# Substitutions in a minibinder against a Pseudoclavibacter nuclear transport factor 2 family protein

The target is a nuclear transport factor 2 family protein from Pseudoclavibacter.

Target sequence: MPIDHDLLVHVETSLARAQDGATVRRWAHPDAIFVVPGFVLGLDDYAGALDVSEEWDRIEVEHDRTVRVGDDAVAVVSRFTGLRGDRVYRADTVSTYVDTVEGPRLVTHQHTPEWTPDDEPR

Starting binder: RKRYHIPLTDEQRREILEFLRDTGHYERNRRNYFEYVEANDLPGEGTDEEIIQFTLMLVDWPFGLSTVEGFFAFRDKVR

This is the structural model for those sequences.
Amino acid sequence: MPIDHDLLVHVETSLARAQDGATVRRWAHPDAIFVVPGFVLGLDDYAGALDVSEEWDRIEVEHDRTVRVGDDAVAVVSRFTGLRGDRVYRADTVSTYVDTVEGPRLVTHQHTPEWTPDDEPR
Amino acid sequence: RKRYHIPLTDEQRREILEFLRDTGHYERNRRNYFEYVEANDLPGEGTDEEIIQFTLMLVDWPFGLSTVEGFFAFRDKVR
């Protein structure tokens, strides 16, 4: 039975909005890998980082596409935008989910960040 | 436009360097730093201070940890 990609689009948005370790642990495979600027983190490290992170004032998640990978996995590509005061963080993200007996589980999540205003000539 | 910079004590610099070296991230971030400054036509020699500030900037982006205390909270969680 194919993984429901509409479900995964909603999971991506829920993960971005929740931005806490508990929500990530609920959806993530225990061996999940998270690639963020400057670091490659396992689940415990990434969940811990979210728990100490500053909350977003606003987020937007723009779904781009899903890509089926064989029978058991789907990659979800999105555009994330997060605001904290007048600071903006924007990244293209890819998340890969595998089907398990307990439902889909996140196994990879990667950010490709855009330039920030602090480091870009205007 | 200002380069990213957080004032640090000597002790804070040492603690950040130890973390980066102990976790294996120092050399990866230094390589990425050289690519970053080259791509943006910025000066950069890859000193420890520059690598520290680059790392602080990269952590600030996704996690909003714009103070040294915030970075140490991050460090304590990913250790």
């Amino acid at each position: 039975m194919p993984i429901d990609h509409d479900l995964l689009v909603h999971v991506e948005t829920s993960l971005a909005r929740a931005q806490d370790g508990a929500t990530v642990r609920r959806w993530a495979h225990p061996d999940a890998i998270f690639v963020v600027p400057g670091f490659v983190l396992g689940l415990d490290d990434y969940a811990g980082a979210l728990d100490v992170s500053e909350e977003w004032d606003r987020i937007e998640v723009e779904h781009d596409r899903t890509v089926r990978v064989g029978d058991d996995a789907v990659a979800v590509v999105s555009r994330f935008t997060g605001l904290r005061g007048d600071r903006v963080y924007r990244a293209d993200t890819v998340s890969t989910y595998v089907d398990t007996v307990e439902g889909p589980r996140l196994v990879t999540h990667q950010h490709t960040p855009e330039w920030t205003p602090d480091d870009e000539p205007r | 436009r200002k380069r990213y910079h957080i004032p640090l004590t000597d002790e804070q610099r040492r603690e950040i360097l130890e973390f980066l070296r102990d976790t294996g991230h120092y050399e990866r971030n230094r390589r990425n730093y050289f690519e970053y400054v080259e791509a943006n036509d910025l000066p950069g020699e890859g000193t420890d201070e520059e690598i520290i500030q680059f790392t602080l900037m990269l952590v600030d982006w996704p996690f909003g940890l714009s103070t040294v205390e915030g970075f140490f909270a991050f460090r304590d969680k990913v250790r």

All structures and binding outcomes here are computed predictions, untested by experiment.

## Round 1: Phe74Gly

The Phe74Gly variant looks like a worse binder than the starting template in the prediction. In binder helix 4, Phe74 rests against target Phe39 and Ala49, whereas glycine makes no lasting contact. Binder Ala73 also leaves target Val52. Removing the ring probably leaves a hydrophobic patch uncovered.

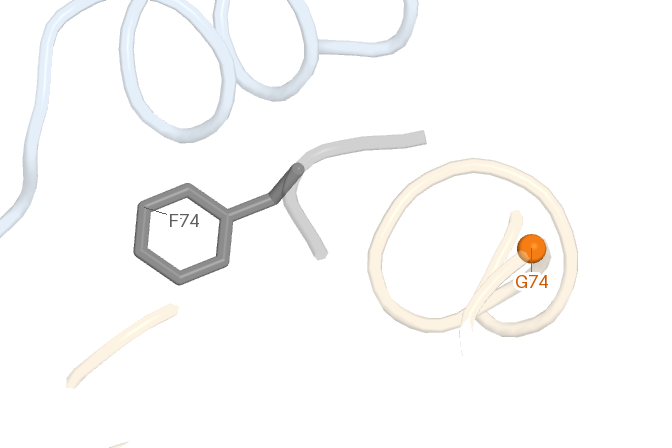
Phe74Gly, with the old binder overlaid on the new pose; close-ups show old side chains gray, new ones orange and target residues blue, though none is near enough here. Each close-up shows one of several predicted models, with close polar atoms joined by dashes; the text follows the consensus of the predictions, so the two can differ.

## Round 2: Leu58Val

Following Leu58Val, the complex shows improved predicted binding. Both side chains touch target Pro37 from helix 3, but binder His25 and Asn29 now hydrogen-bond to the backbone of target Val40 and Gly38, respectively. The shorter, β-branched valine may let neighboring helix 2 settle against the target. This variant becomes the template.

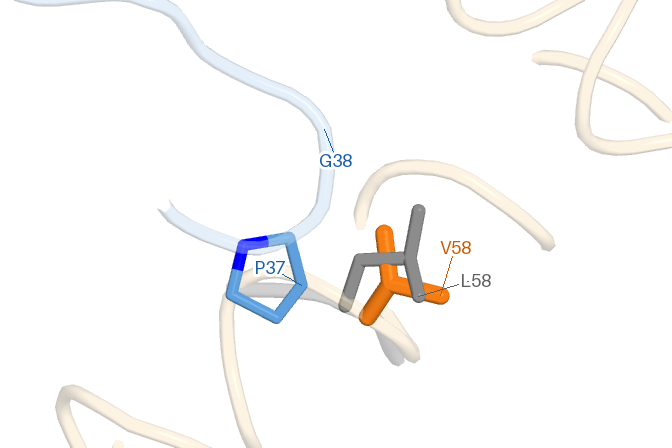
Leu58Val beside target Pro37 and Gly38.

## Round 3: Lys2Glu + Leu20Ser + Phe74Trp

Lys2Glu + Leu20Ser + Phe74Trp greatly weakens predicted affinity. Trp74 keeps the old ring's contacts, but Ser20 in helix 1 gives up leucine's packing on target Phe39. Near the binder's N-terminus, Glu2 loses touch with target Glu120, plausibly through charge repulsion. Either loss could matter, and the larger ring cannot be cleared of blame.

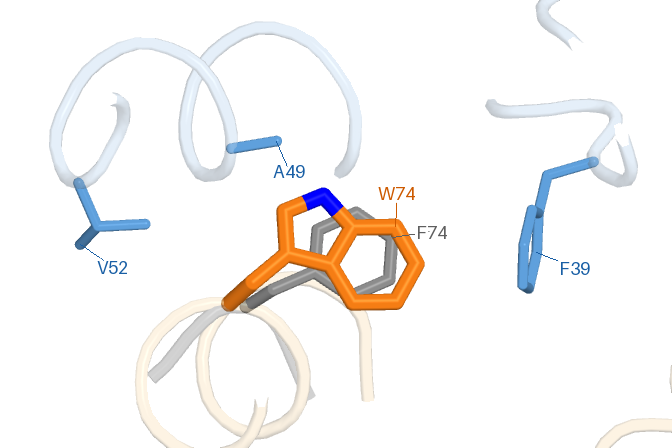
Phe74Trp with target Phe39, Ala49 and Val52.

## Round 4: Tyr36Ala + Ser66Asp + Lys77Tyr

With Tyr36Ala + Ser66Asp + Lys77Tyr in place, modelled binding is far weaker than for the template. Binder loop residue Ser66 hydrogen-bonds to the backbone of target Arg122, while aspartate only grazes target Arg87. Position 36 stays peripheral, and Tyr77 meets target Gly48 and Val52 as lysine does. The binder's N-terminal segment also loses contacts with target residues 119–121, suggesting a looser hold on this tail.

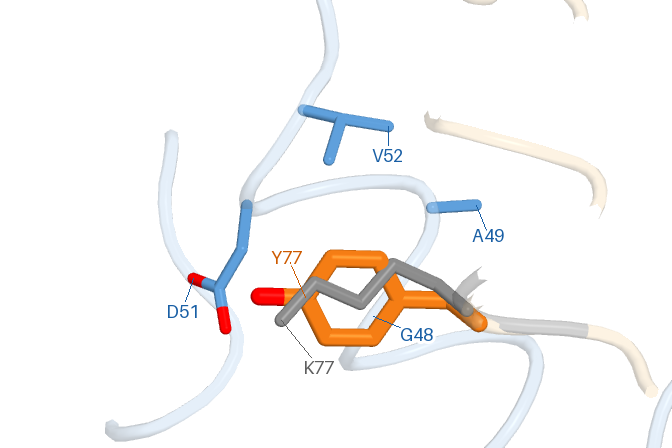
Lys77Tyr with target Gly48, Ala49, Asp51 and Val52.

## Round 5: Arg28Asn + Phe63Arg + Phe74Lys

With Arg28Asn + Phe63Arg + Phe74Lys, binding drops sharply, per the model, and no reliable complex emerges. In the template, Arg28 in helix 2 merely brushes the target, but Phe63 in helix 3 nestles among target Val36, Tyr46, Ala49, Leu50 and Ser53. Placing charges at both aromatic positions, 63 and 74, likely spoils hydrophobic packing, although the substitutions cannot be judged separately.

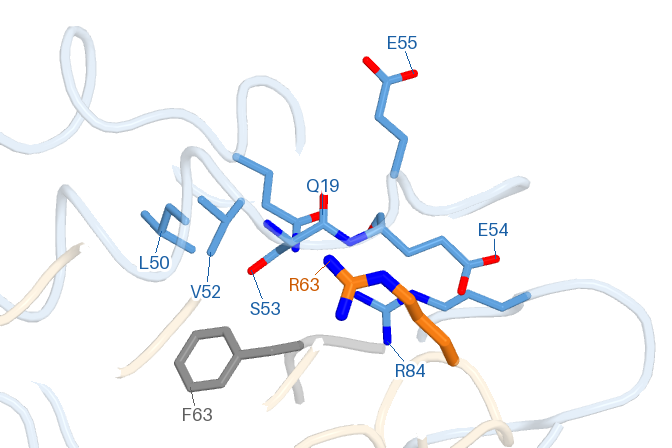
Phe63Arg overlaid on the earlier pose, with target Gln19, Leu50, Val52, Ser53, Glu54, Glu55 and Arg84.

## Round 6: Lys2Ala + Tyr36Phe + Ala73Thr

Lys2Ala + Tyr36Phe + Ala73Thr is a probable impairment to binding. Phe36 picks up target Trp115, and Thr73 retains alanine's contact with target Val52. However, Ala2 no longer reaches target Glu120, and binder Arg1 and Tyr4 let go of target Asp119. Losing this grip on the acidic tail may outweigh the new aromatic contact.

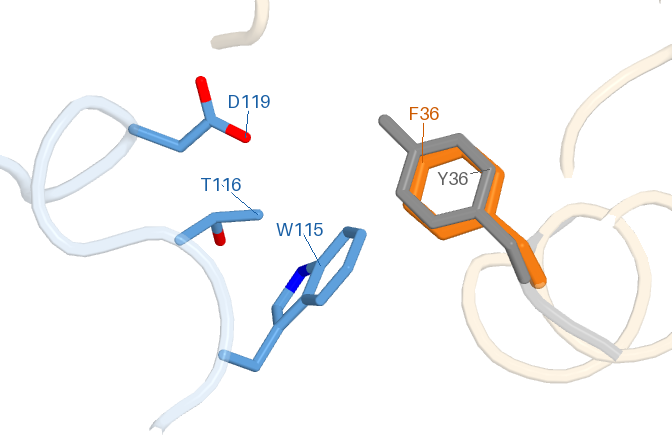
Tyr36Phe with target Trp115, Thr116 and Asp119.

## Round 7: Leu65Lys

The Leu65Lys variant is predicted to be a much worse binder than the template. Leu65, in the loop after helix 3, only skims target Val52; lysine packs against it and hydrogen-bonds to its backbone. Meanwhile, binder His25 loses its bond to target Val40, and binder Pro62 leaves target Pro37. Leucine may support the binder's local shape, so a new hydrogen bond need not mean a net gain.

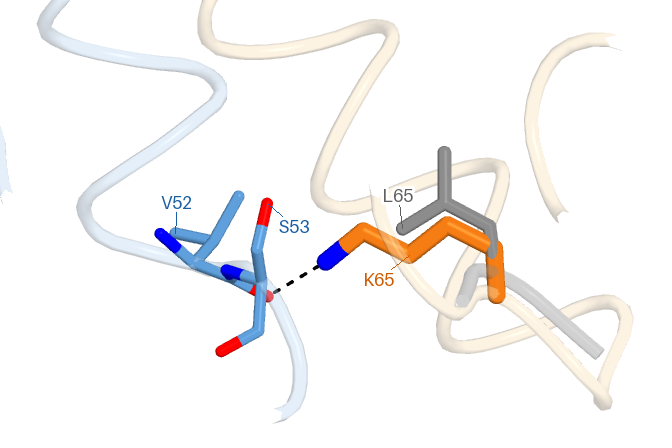
Leu65Lys beside target Val52 and Ser53.

## Round 8: Asn29Ser + Tyr36Phe + Val59Glu

Following Asn29Ser + Tyr36Phe + Val59Glu, predicted binding is severely impaired, and the binder cannot be placed with confidence. In the template, Asn29 bonds to the backbone of target Gly38, and Val59 in helix 3 covers target Phe39. Serine may be too short, and glutamate poorly suited to an aromatic face. Tyr36Phe still permits a complex in round 6, making it the weaker suspect.

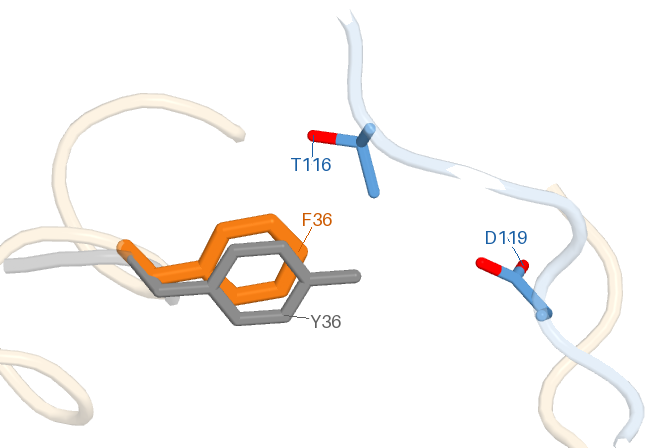
Tyr36Phe overlaid on the earlier pose, near target Thr116 and Asp119.

## Round 9: Lys2Arg

Lys2Arg leaves predicted affinity essentially as is. Arginine keeps lysine's packing on target Glu120 and adds a salt bridge to it. Exposed ion pairs compete with water and often contribute little, which may apply here. The template keeps lysine.

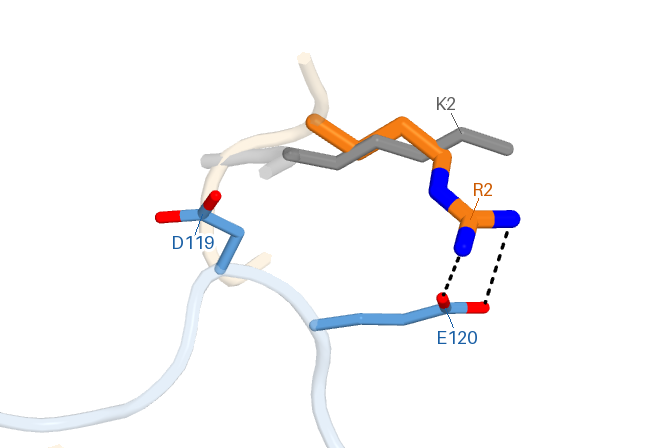
Lys2Arg with target Asp119 and Glu120.

## Round 10: Thr55Val

With Thr55Val in place, computed binding is about the same as for the template. Both similarly shaped residues pack on target Phe39 from helix 3, suggesting that the hydroxyl is dispensable. Threonine stays.

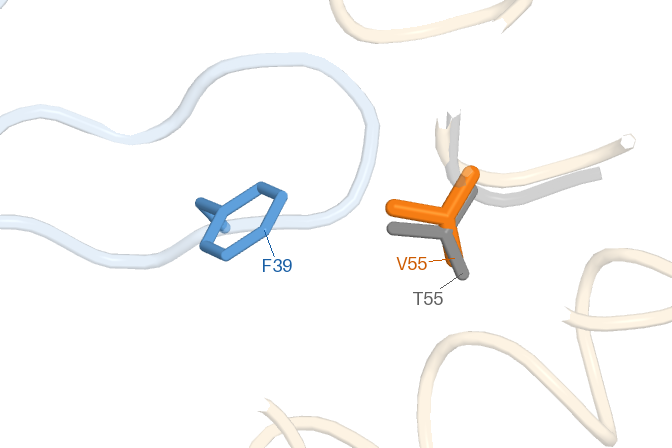
Thr55Val against target Phe39.

## Round 11: Arg28Glu + Tyr36Asp + Phe63Tyr

Under Arg28Glu + Tyr36Asp + Phe63Tyr, modelled binding drops steeply, with no dependable pose. The new carboxylates could repel this acidic target, particularly at binder position 36, near target Asp119. Tyrosine also adds a hydroxyl where Phe63 occupies a largely nonpolar pocket. Their individual effects remain unresolved.

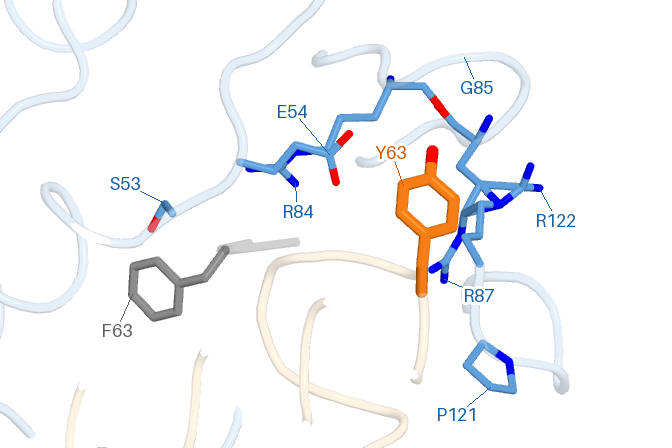
Phe63Tyr overlaid on the earlier pose, with target Ser53, Glu54, Arg84, Gly85, Arg87, Pro121 and Arg122.

## Round 12: Val58Ala

Val58Ala is a probable setback for binding. Alanine still touches target Pro37 and also meets Trp115, but binder His25 and Tyr4 lose their hydrogen bonds to the target backbone. Since valine also beats leucine, position 58 seems to need a particular shape, and shrinking it further does not help.

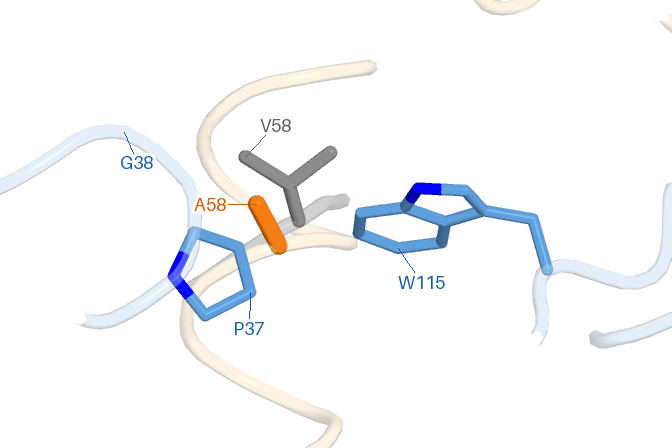
Val58Ala with target Pro37, Gly38 and Trp115.

## Round 13: Lys2Arg + Ala39Arg + Pro62Phe

The Lys2Arg + Ala39Arg + Pro62Phe variant looks like a far better binder than the template in the prediction. At the end of helix 3, Phe62 keeps proline's contacts with target Pro37, Tyr89 and Arg84, and extends to Val36 and His111. In helix 2, Arg39 lies against target Trp115, where alanine makes no consistent contact, and binder Asn32 joins it.

Arg2 again pairs with target Glu120. Because that substitution is neutral alone, the gain probably comes from filling space at position 62, covering the tryptophan, or both. All three substitutions enter the template.

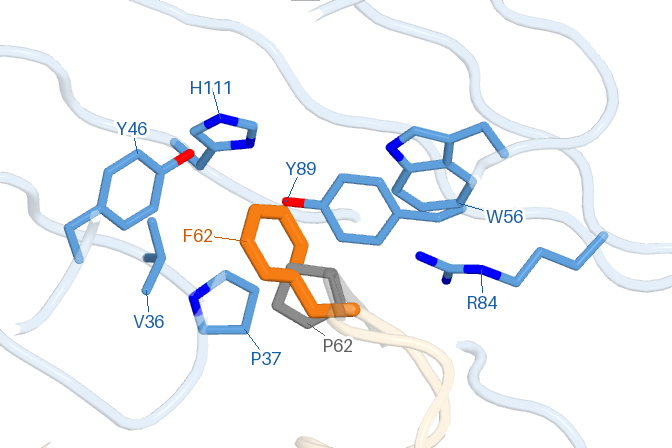
Pro62Phe among target Val36, Pro37, Tyr46, Trp56, Arg84, Tyr89 and His111.

## Round 14: Arg1Gly + Phe54Tyr + Ala73Tyr

Following Arg1Gly + Phe54Tyr + Ala73Tyr, the complex shows impaired predicted binding. Gly1 forfeits the salt bridge to target Asp119, while Tyr73 preserves contact with target Val52. In helix 3, Tyr54 loses phenylalanine's packing on target Trp115, which binder Asn32, Asn40 and Val58 also release. Both the lost ion pair and the uncovered tryptophan may contribute.

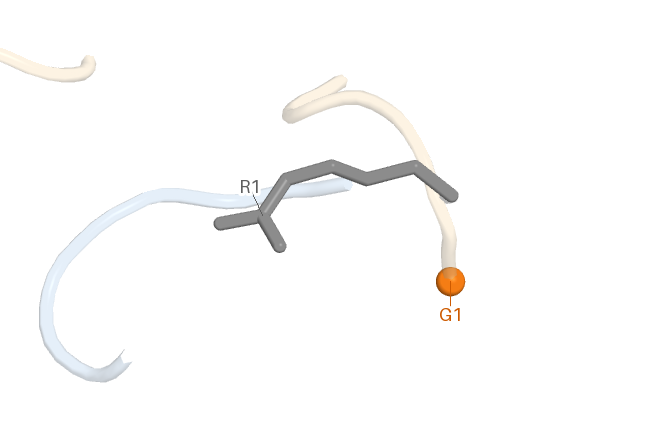
Arg1Gly, with the old binder overlaid on the new pose and no target residue near enough to draw.

## Round 15: Val58Ile

Val58Ile makes little difference to predicted affinity. Isoleucine, like valine in this template, packs on target Pro37 and Trp115. Both are β-branched, unlike leucine and alanine, suggesting that branching near the backbone suits this site. Valine is retained.

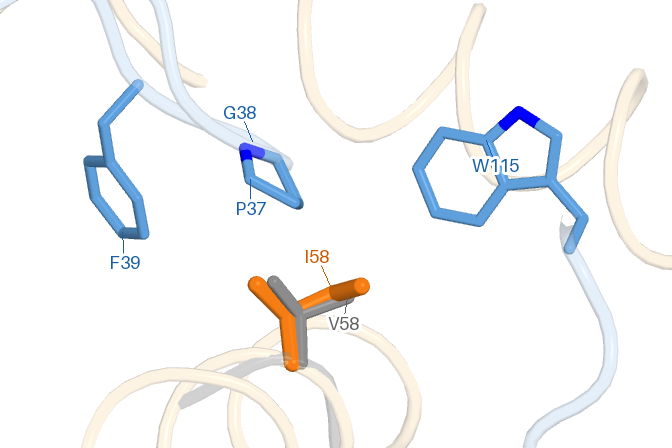
Val58Ile with target Pro37, Gly38, Phe39 and Trp115.

## Round 16: Arg1Pro + Phe62Asn + Phe63Tyr

With Arg1Pro + Phe62Asn + Phe63Tyr in place, modelled binding is much weaker than for the template. Asn62 keeps target Pro37 and the backbone bond to Arg84 but loses Val36, Tyr89 and His111. Tyr63 loses target Tyr46, and Pro1 cannot form a salt bridge with target Asp119. The surviving backbone bonds apparently cannot compensate for these combined losses.

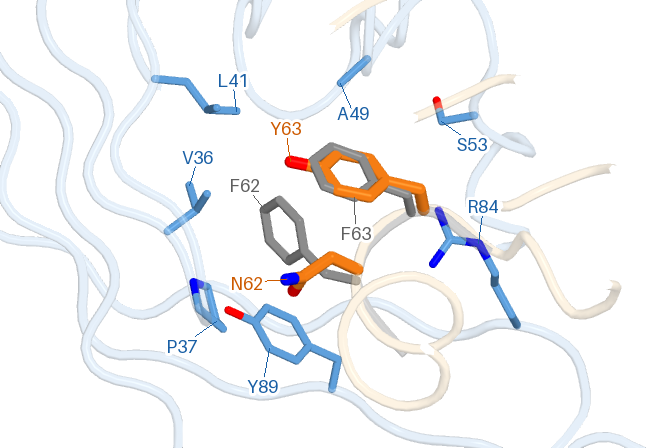
Phe62Asn + Phe63Tyr with target Val36, Pro37, Leu41, Ala49, Ser53, Arg84 and Tyr89.

## The resulting design

The best design comes from round 13 and carries Lys2Arg + Ala39Arg + Leu58Val + Pro62Phe. It is predicted to bind far better than the starting binder, with a confidently modelled interface.

Final binder: RRRYHIPLTDEQRREILEFLRDTGHYERNRRNYFEYVERNDLPGEGTDEEIIQFTLMVVDWFFGLSTVEGFFAFRDKVR

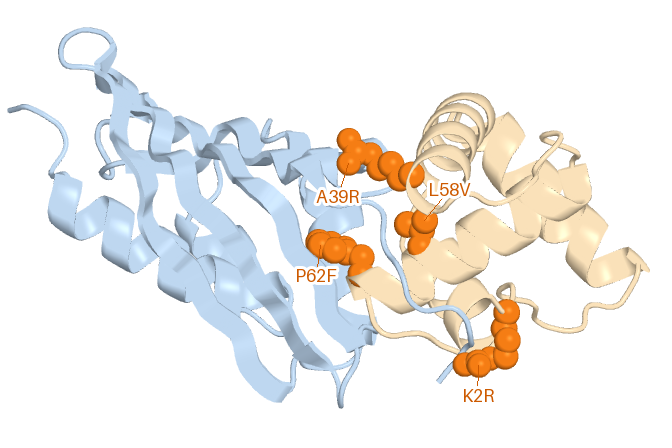
The whole final complex, with the target pale blue, the binder pale orange and side chains that differ from the start as orange spheres.

## What this target wants

The predictions favor broad hydrophobic coverage. Binder Trp61, Phe62 and Phe63 form an aromatic cluster spanning target Pro37, Tyr89 and Tyr46. Binder Phe19, Leu20, Thr55, Val59 and Phe74 surround target Phe39. Position 58 prefers valine or isoleucine, and position 65 prefers leucine to lysine.

Around this core, the favored design bonds to the target backbone through His25 and Asn29, covers target Trp115 with residues including Arg39 and Phe54, and offers basic residues at positions 1 and 2 to the acidic tail.

The predictions argue against removing the ring at position 74. With less certainty, because these substitutions come in combinations, they also disfavor polar or charged replacements at positions 20, 59, 62 and 63, and acidic residues facing the target's tail.